# Tuning an antibody Fv against a DUF1659 domain-containing protein

The target is a DUF1659 domain-containing protein, or one domain of it: MSSKLQVRVSGIDFTYSEGAISGVTLRFNVTDPLGKINSNGRVDATTEEYMTAHFSEHGIEALPRLVAKKIAERYDIGEDIDLED

The starting binder is an antibody Fv: VH: EVQLQESGPSLVKPSQTLSLTCSVTGDSVSRKHWSWIRKFPGNKLEYMGYILYDGDTYYHPSLKSRISITRDTSKNQYYLQLNSVTTEDTATYYCARFDGKYWGQGTSVTVSS VL: DIVLTQSPATLSVTPGDSVSLSCRASQSVLSLLHWYQQKSHESPRLLIKYASTRLSGIPSRFSGSGSGTDFTLSINSVETEDFGMYFCQQLVTFPVTFGGGTKLEIK

The predicted pose of the binder on its target:
Amino acid sequence: MSSKLQVRVSGIDFTYSEGAISGVTLRFNVTDPLGKINSNGRVDATTEEYMTAHFSEHGIEALPRLVAKKIAERYDIGEDIDLED
Amino acid sequence: EVQLQESGPSLVKPSQTLSLTCSVTGDSVSRKHWSWIRKFPGNKLEYMGYILYDGDTYYHPSLKSRISITRDTSKNQYYLQLNSVTTEDTATYYCARFDGKYWGQGTSVTVSS
Amino acid sequence: DIVLTQSPATLSVTPGDSVSLSCRASQSVLSLLHWYQQKSHESPRLLIKYASTRLSGIPSRFSGSGSGTDFTLSINSVETEDFGMYFCQQLVTFPVTFGGGTKLEIK
Repeated sequence: MSSKLQVRVSGIDFTYSEGAISGVTLRFNVTDPLGKINSNGRVDATTEEYMTAHFSEHGIEALPRLVAKKIAERYDIGEDIDLED
Repeated sequence: EVQLQESGPSLVKPSQTLSLTCSVTGDSVSRKHWSWIRKFPGNKLEYMGYILYDGDTYYHPSLKSRISITRDTSKNQYYLQLNSVTTEDTATYYCARFDGKYWGQGTSVTVSS
Repeated sequence: DIVLTQSPATLSVTPGDSVSLSCRASQSVLSLLHWYQQKSHESPRLLIKYASTRLSGIPSRFSGSGSGTDFTLSINSVETEDFGMYFCQQLVTFPVTFGGGTKLEIK
């Protein structure tokens, strides 16, 4: 059985408009238990996406799941990631 | 199944410290976010604060000078400490998972001489 | 702080009636609003998350709608177990706040 990649969120930057959060940038690193992949970067999320993830049941996994979803949306993989479930 | 249970005193004297424990089973204190919420006489709810999976805390501004939320991940518990209580702190205290799906049964605390 | 104003404060109804409960926010909360039920001597129970998503196990007679500042919880054909308090909660900014509640009671 292969181990899956693990996303670690290393930083969060908020964008403000008219005194309110208008956007979120998540900085991330990828941990590969097999040691074959080394990756890091940034993704942008909307305020609603961030808050939905933050307030979800996923706790420590909430933001990594959001990062994975944002990355997947930019690849043509044809799959939606449900951040609430 | 996730279960939360509050424990602690039901009577505290003014100027003392209220200390409550939330015991969690079926879920991990170290992997989720957890809240303390209280309900005053007259049915007003107040979100007192919460502790994140990494131990960072956030407190209601009106309580910030006298509240502390802590945890012991080896016991799968988290705690409320409220210093310098007055009769206005008389309420039912709830622990809850941050997403609002699971709550303890609540513990009634009276602050009285 | 975001103030949530619930109206009416009390609804007196007969089982079988359909009702609507209002929650109005002092500023936009997007769709980041939850609805809770609390019966006497019980803990709050989450009914609706994110304005309109019913939790698993909640009867289909409960529904939520709205976004921004104006939100509604609807109960079609109230049953005797539905009597109690209903609270809205916003999740867009700290401190997290609740509405003052609506009491649903038997007429």

Numbering runs sequentially along the heavy chain (HC) and light chain (LC), following no antibody scheme. Every structure and outcome here is a computed prediction, with no experiment behind it.

The site centres on target residues T47 to E61. A helical stretch presents E48, M51, T52, H54 and F55, and a loop from S56 to I60 leads to E61. The LC lies against the helical part, with L91 and V96 joining HC F98 around target F55. The HC covers the loop, where HC R97 forms a salt bridge with target E57, while HC R31 pairs with target E61.

## 1. HC L52→P and LC L32→V

For HC L52→P with LC L32→V, the predicted outcome is a large loss of affinity. In the template, the best design so far, HC L52 rests against target H54 and LC L32 against target E48 and M51. Proline may distort CDR-H2 and valine may fall short of the helix, but the variant cannot be placed reliably enough to tell.

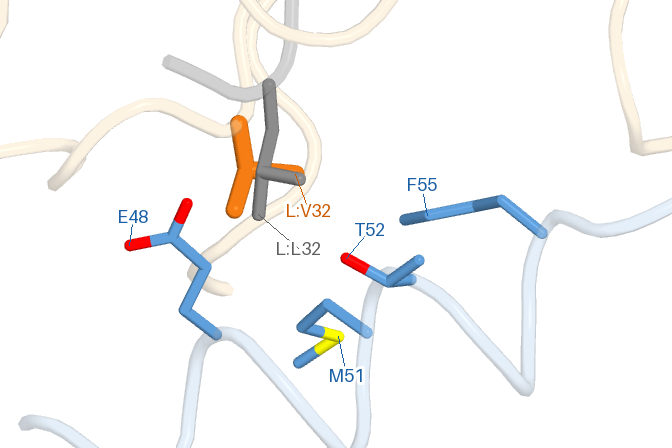
LC L32→V beside target E48, M51, T52 and F55, with the old side chain gray, the new one orange and the target's residues blue. Throughout, dashed lines are the polar contacts of just the one model drawn; the text goes by what most predictions agree on, which may be fewer bonds.

## 2. HC D99→S and LC V92→Y

As a result of HC D99→S and LC V92→Y, predicted affinity drops steeply. HC D99 sits against target S56 and E57 despite sharing the glutamate's charge, and LC V92 only grazes target M51. Serine should relieve the repulsion, so perhaps the aspartate supports its loop or tyrosine is too bulky. No dependable pose emerges to settle it.

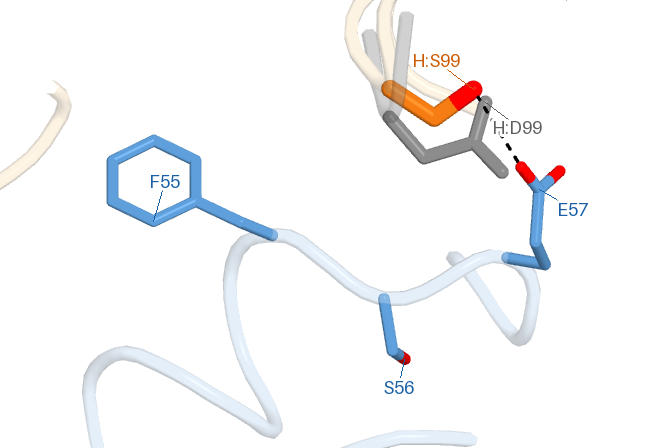
HC D99→S beside target F55, S56 and E57.

## 3. LC V92→S and LC T93→Q

After LC V92→S and T93→Q, the binder is predicted to bind tighter. Serine skims target M51 just as valine does, while the longer glutamine reaches target A20, on a strand, where threonine has no lasting contact. LC F94 also comes onto target F55. The added packing plausibly explains the gain, though neither substitution is tested alone. Both enter the template.

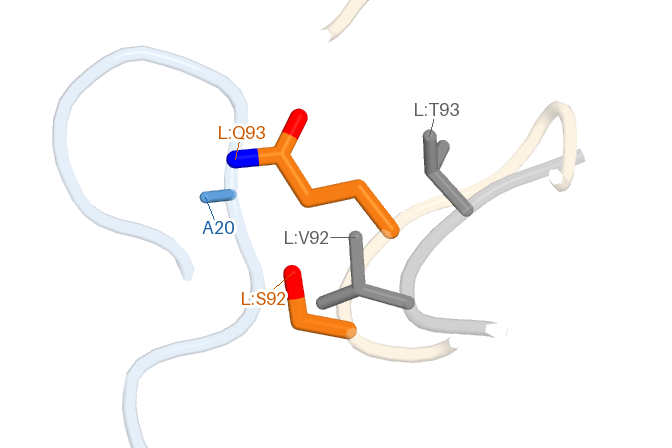
LC V92→S and T93→Q with target A20.

## 4. HC Y53→R and LC L32→F

The variant with HC Y53→R and LC L32→F loses much of its predicted affinity and has no trustworthy pose. Arginine puts a charge where tyrosine covers the hydrophobic target I60, and phenylalanine may crowd the space leucine fills by target E48 and M51. Either could be responsible.

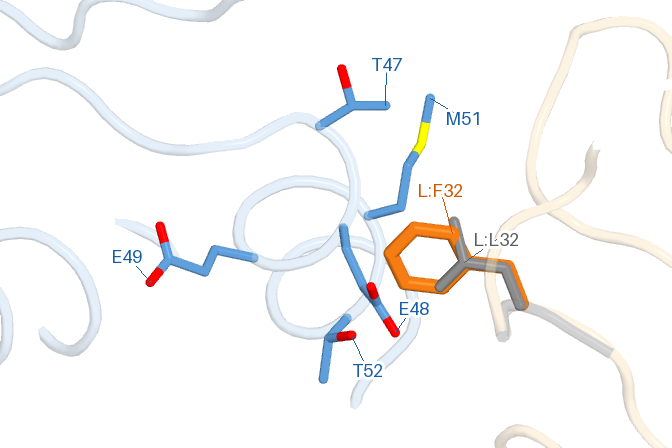
LC L32→F, laid onto the earlier design's pose, beside target T47, E48, E49, M51 and T52.

## 5. HC Y53→W and LC F94→H

For HC Y53→W with LC F94→H, the prediction is a loss of affinity. Tryptophan keeps tyrosine's contact with target I60. LC F94 lies against target M51 and F55 in the template, whereas the smaller, more polar histidine only brushes F55. Lost hydrophobic packing is a likely cause, although tryptophan may contribute.

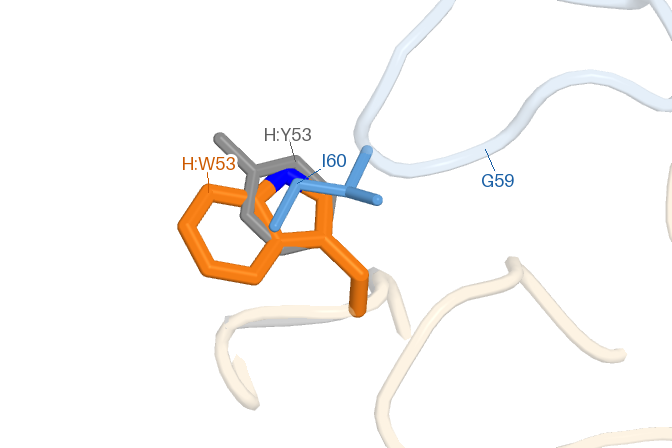
HC Y53→W beside target G59 and I60.

## 6. HC H33→N and HC K101→R

As a result of HC H33→N and K101→R, computed affinity increases. Histidine leans on target G59; the smaller asparagine only skirts target H54 and G59, and HC Y53 now settles onto that glycine. Neither residue at HC 101 contacts the target steadily. Asparagine may make room for the tyrosine, but the contacts do not clearly explain the gain. Both substitutions are carried forward.

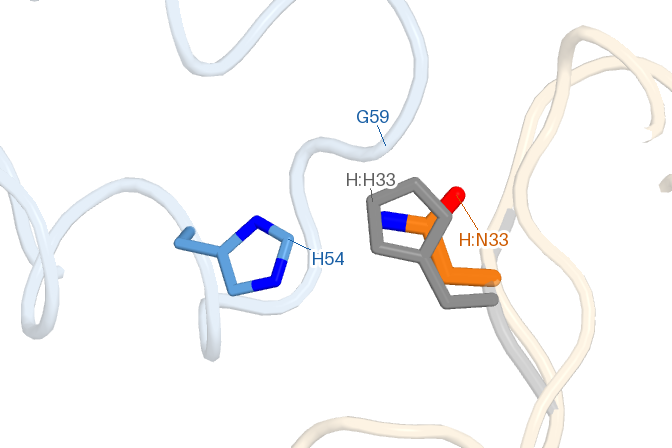
HC H33→N beside target H54 and G59.

## 7. LC L30→F

After LC L30→F, the binder is expected to bind about as before. Both side chains lie across target T47 and E48, so the ring apparently adds nothing that leucine does not supply. The template keeps leucine.

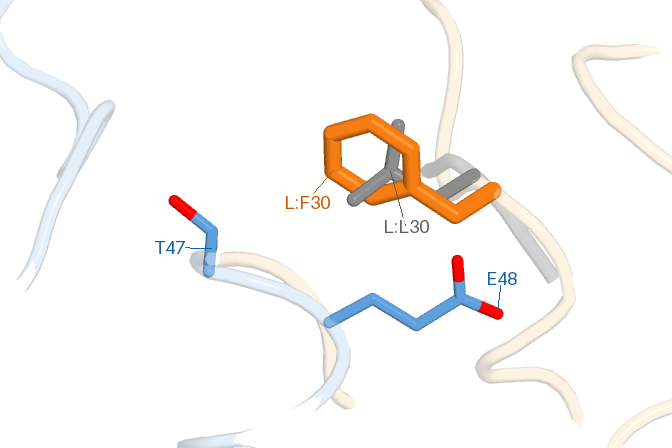
LC L30→F beside target T47 and E48.

## 8. HC R97→Y and LC L30→D

The variant with HC R97→Y and LC L30→D suffers a large loss of predicted affinity. Tyrosine cannot reproduce arginine's salt bridge to target E57, and aspartate brings a negative charge where leucine meets target T47 and E48. Both seem ill suited to an acidic surface, though without a reliable pose this remains an inference.

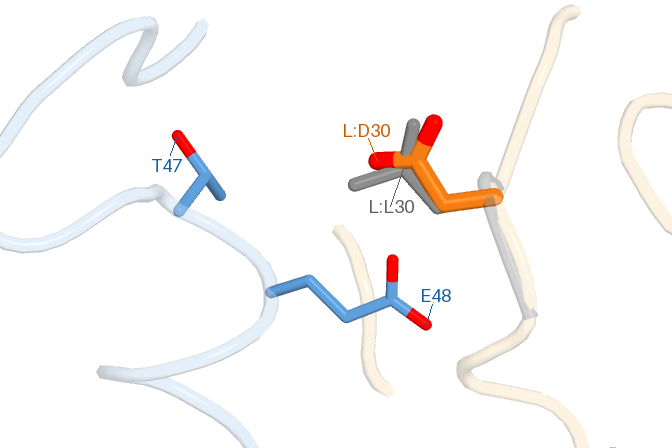
LC L30→D, laid onto the earlier design's pose, beside target T47 and E48.

## 9. LC S92→A

For LC S92→A, the predicted outcome is essentially no change in affinity. Either residue makes only glancing contact with target M51, suggesting that the hydroxyl matters little. Serine stays.

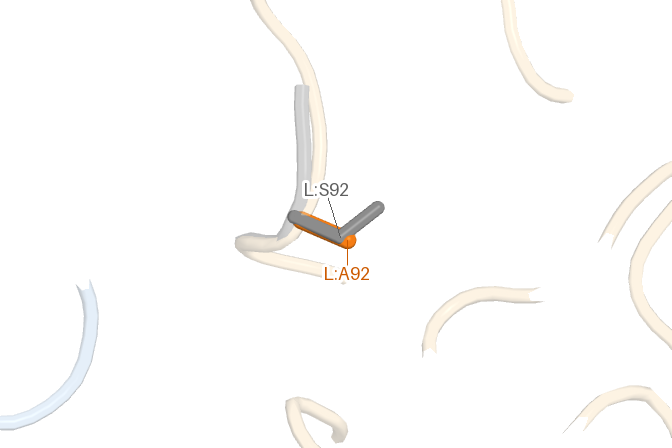
LC S92→A, with no target residue close enough to be drawn.

## 10. LC L30→V

As a result of LC L30→V, modelled affinity decreases. Valine keeps the contact with target E48 but loses T47. Since leucine and phenylalanine span both and fare alike, the shorter, β-branched side chain probably lacks the reach.

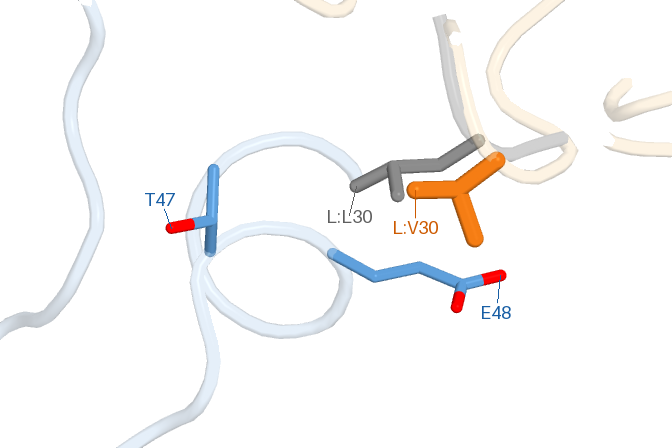
LC L30→V beside target T47 and E48.

## 11. HC Y50→N and LC Q93→N

After HC Y50→N and LC Q93→N, the binder is predicted to bind far more loosely. Neither asparagine holds a contact: tyrosine's light touch on target H54 goes, as does glutamine's packing against target A20. LC L30 also slips off target T47. Both replacements may simply be too short, but their costs cannot be separated.

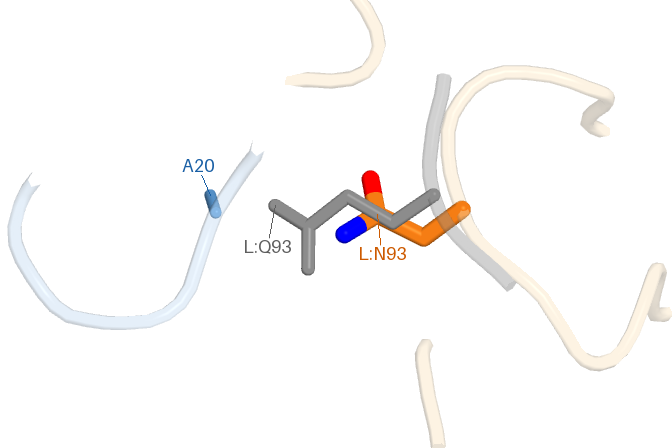
LC Q93→N with target A20.

## 12. HC F98→Q

The HC F98→Q variant gains predicted affinity. Phenylalanine contacts target H54 and F55, and glutamine retains only F55. However, HC Y50 now hydrogen-bonds to target H54 and packs against both target rings. The slimmer, flexible glutamine seems to let the tyrosine engage, outweighing the lost contact between LC L30 and target T47. This design becomes the template.

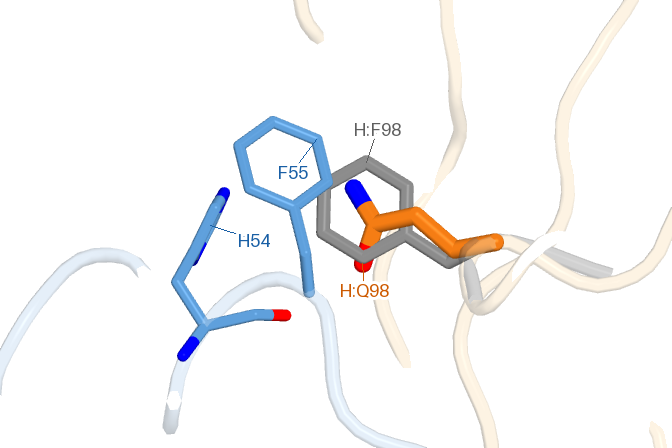
HC F98→Q beside target H54 and F55.

## 13. LC S31→R

For LC S31→R, the prediction is no real change in affinity. Arginine could in principle pair with target E48, but like serine it hardly meets it. New contacts of HC K32 with target H58 and LC L30 with target T47 bring no evident benefit, and the substitution is not kept.

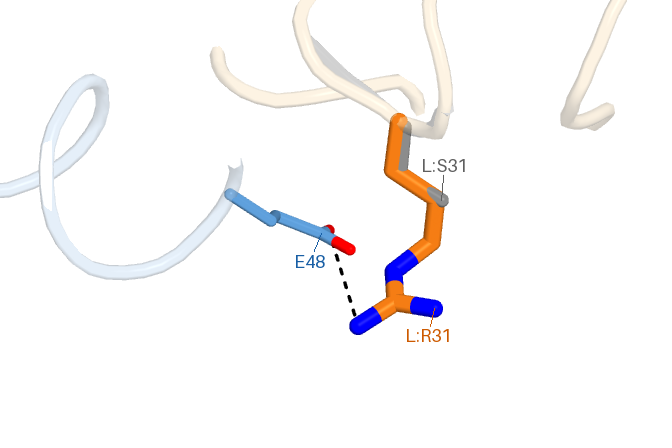
LC S31→R beside target E48.

## 14. LC S31→R and LC L55→V

With LC S31→R and L55→V together, computed affinity holds. Arginine again stays at the fringe of target E48, and neither leucine nor valine at LC 55 engages the target consistently. Both positions look peripheral, and the template is unchanged.

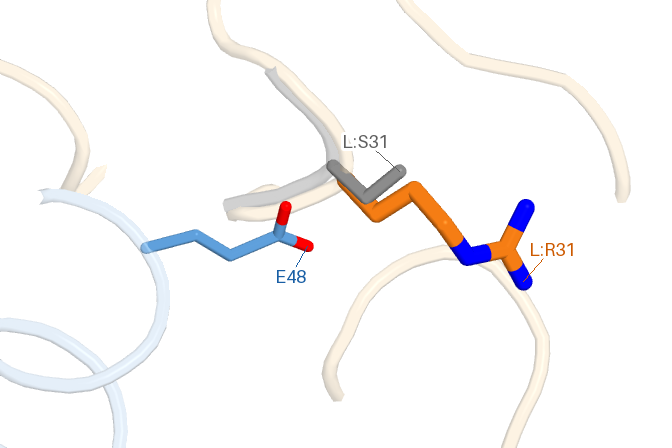
LC S31→R in this design, with target E48.

## 15. HC Y53→M and LC Y50→L

After HC Y53→M and LC Y50→L, the binder is expected to bind much more weakly. Methionine preserves the contacts with target G59 and I60. Leucine, however, loses tyrosine's hydrogen bond to the backbone of target T52 and most of its packing there.

Elsewhere, HC Y50 leaves target F55 and HC L52 leaves target H54, while HC K32 gains target H58 and G59 and HC R101 forms a salt bridge with target E57. The grip seems to shift from helix to loop at a net cost, though neither substitution is isolated.

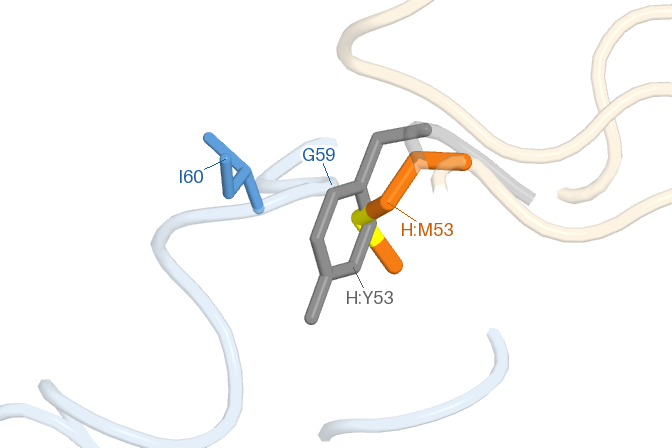
HC Y53→M beside target G59 and I60.

## The best design

Design 12 is the best overall, carrying HC H33→N, F98→Q and K101→R with LC V92→S and T93→Q. It is predicted to bind far better than the starting Fv, with moderate confidence in the modelled interface.

Its sequence is: VH: EVQLQESGPSLVKPSQTLSLTCSVTGDSVSRKNWSWIRKFPGNKLEYMGYILYDGDTYYHPSLKSRISITRDTSKNQYYLQLNSVTTEDTATYYCARQDGRYWGQGTSVTVSS VL: DIVLTQSPATLSVTPGDSVSLSCRASQSVLSLLHWYQQKSHESPRLLIKYASTRLSGIPSRFSGSGSGTDFTLSINSVETEDFGMYFCQQLSQFPVTFGGGTKLEIK

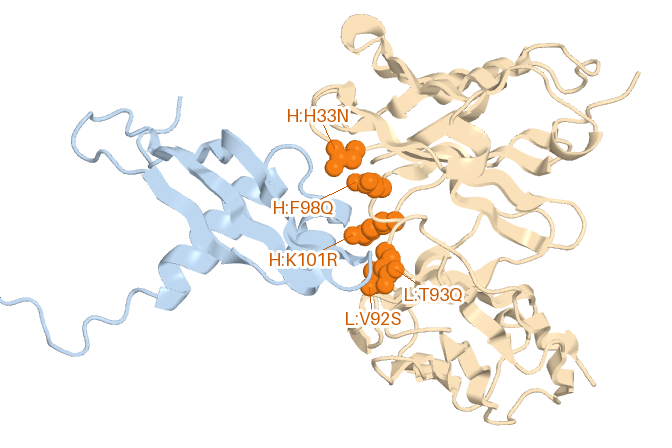
The final complex, with the target pale blue, the binder pale orange and the side chains that differ from the start as orange spheres.

## What this target wants from a binder

Along the target's helical stretch, the predictions favor hydrophobic cover: LC L32 and F94 on M51, LC L91, F94 and V96 on F55, and HC L52 on H54. Tyrosines add hydrogen bonds, from LC Y50 to the target T52 backbone and from HC Y50 to target H54. Glutamine is preferred to phenylalanine at HC 98, apparently because it leaves room for the latter bond.

Around the target's loop, the favored designs keep arginines at HC 97 and 31, facing E57 and E61, with HC R31 also making a backbone hydrogen bond to I60. They place HC Y53 over target G59 and I60 and carry asparagine at HC 33. At the edges, LC 30 suits leucine or phenylalanine, LC 92 accepts serine or alanine, and glutamine at LC 93 reaches target A20.

The predictions argue against shortening side chains that reach the target, replacing the hydrogen-bonding tyrosines, giving up the HC R97 salt bridge or setting an acid beside target E48. Apart from valine at LC 30, these warnings rest on paired substitutions, so they are less certain for any single position.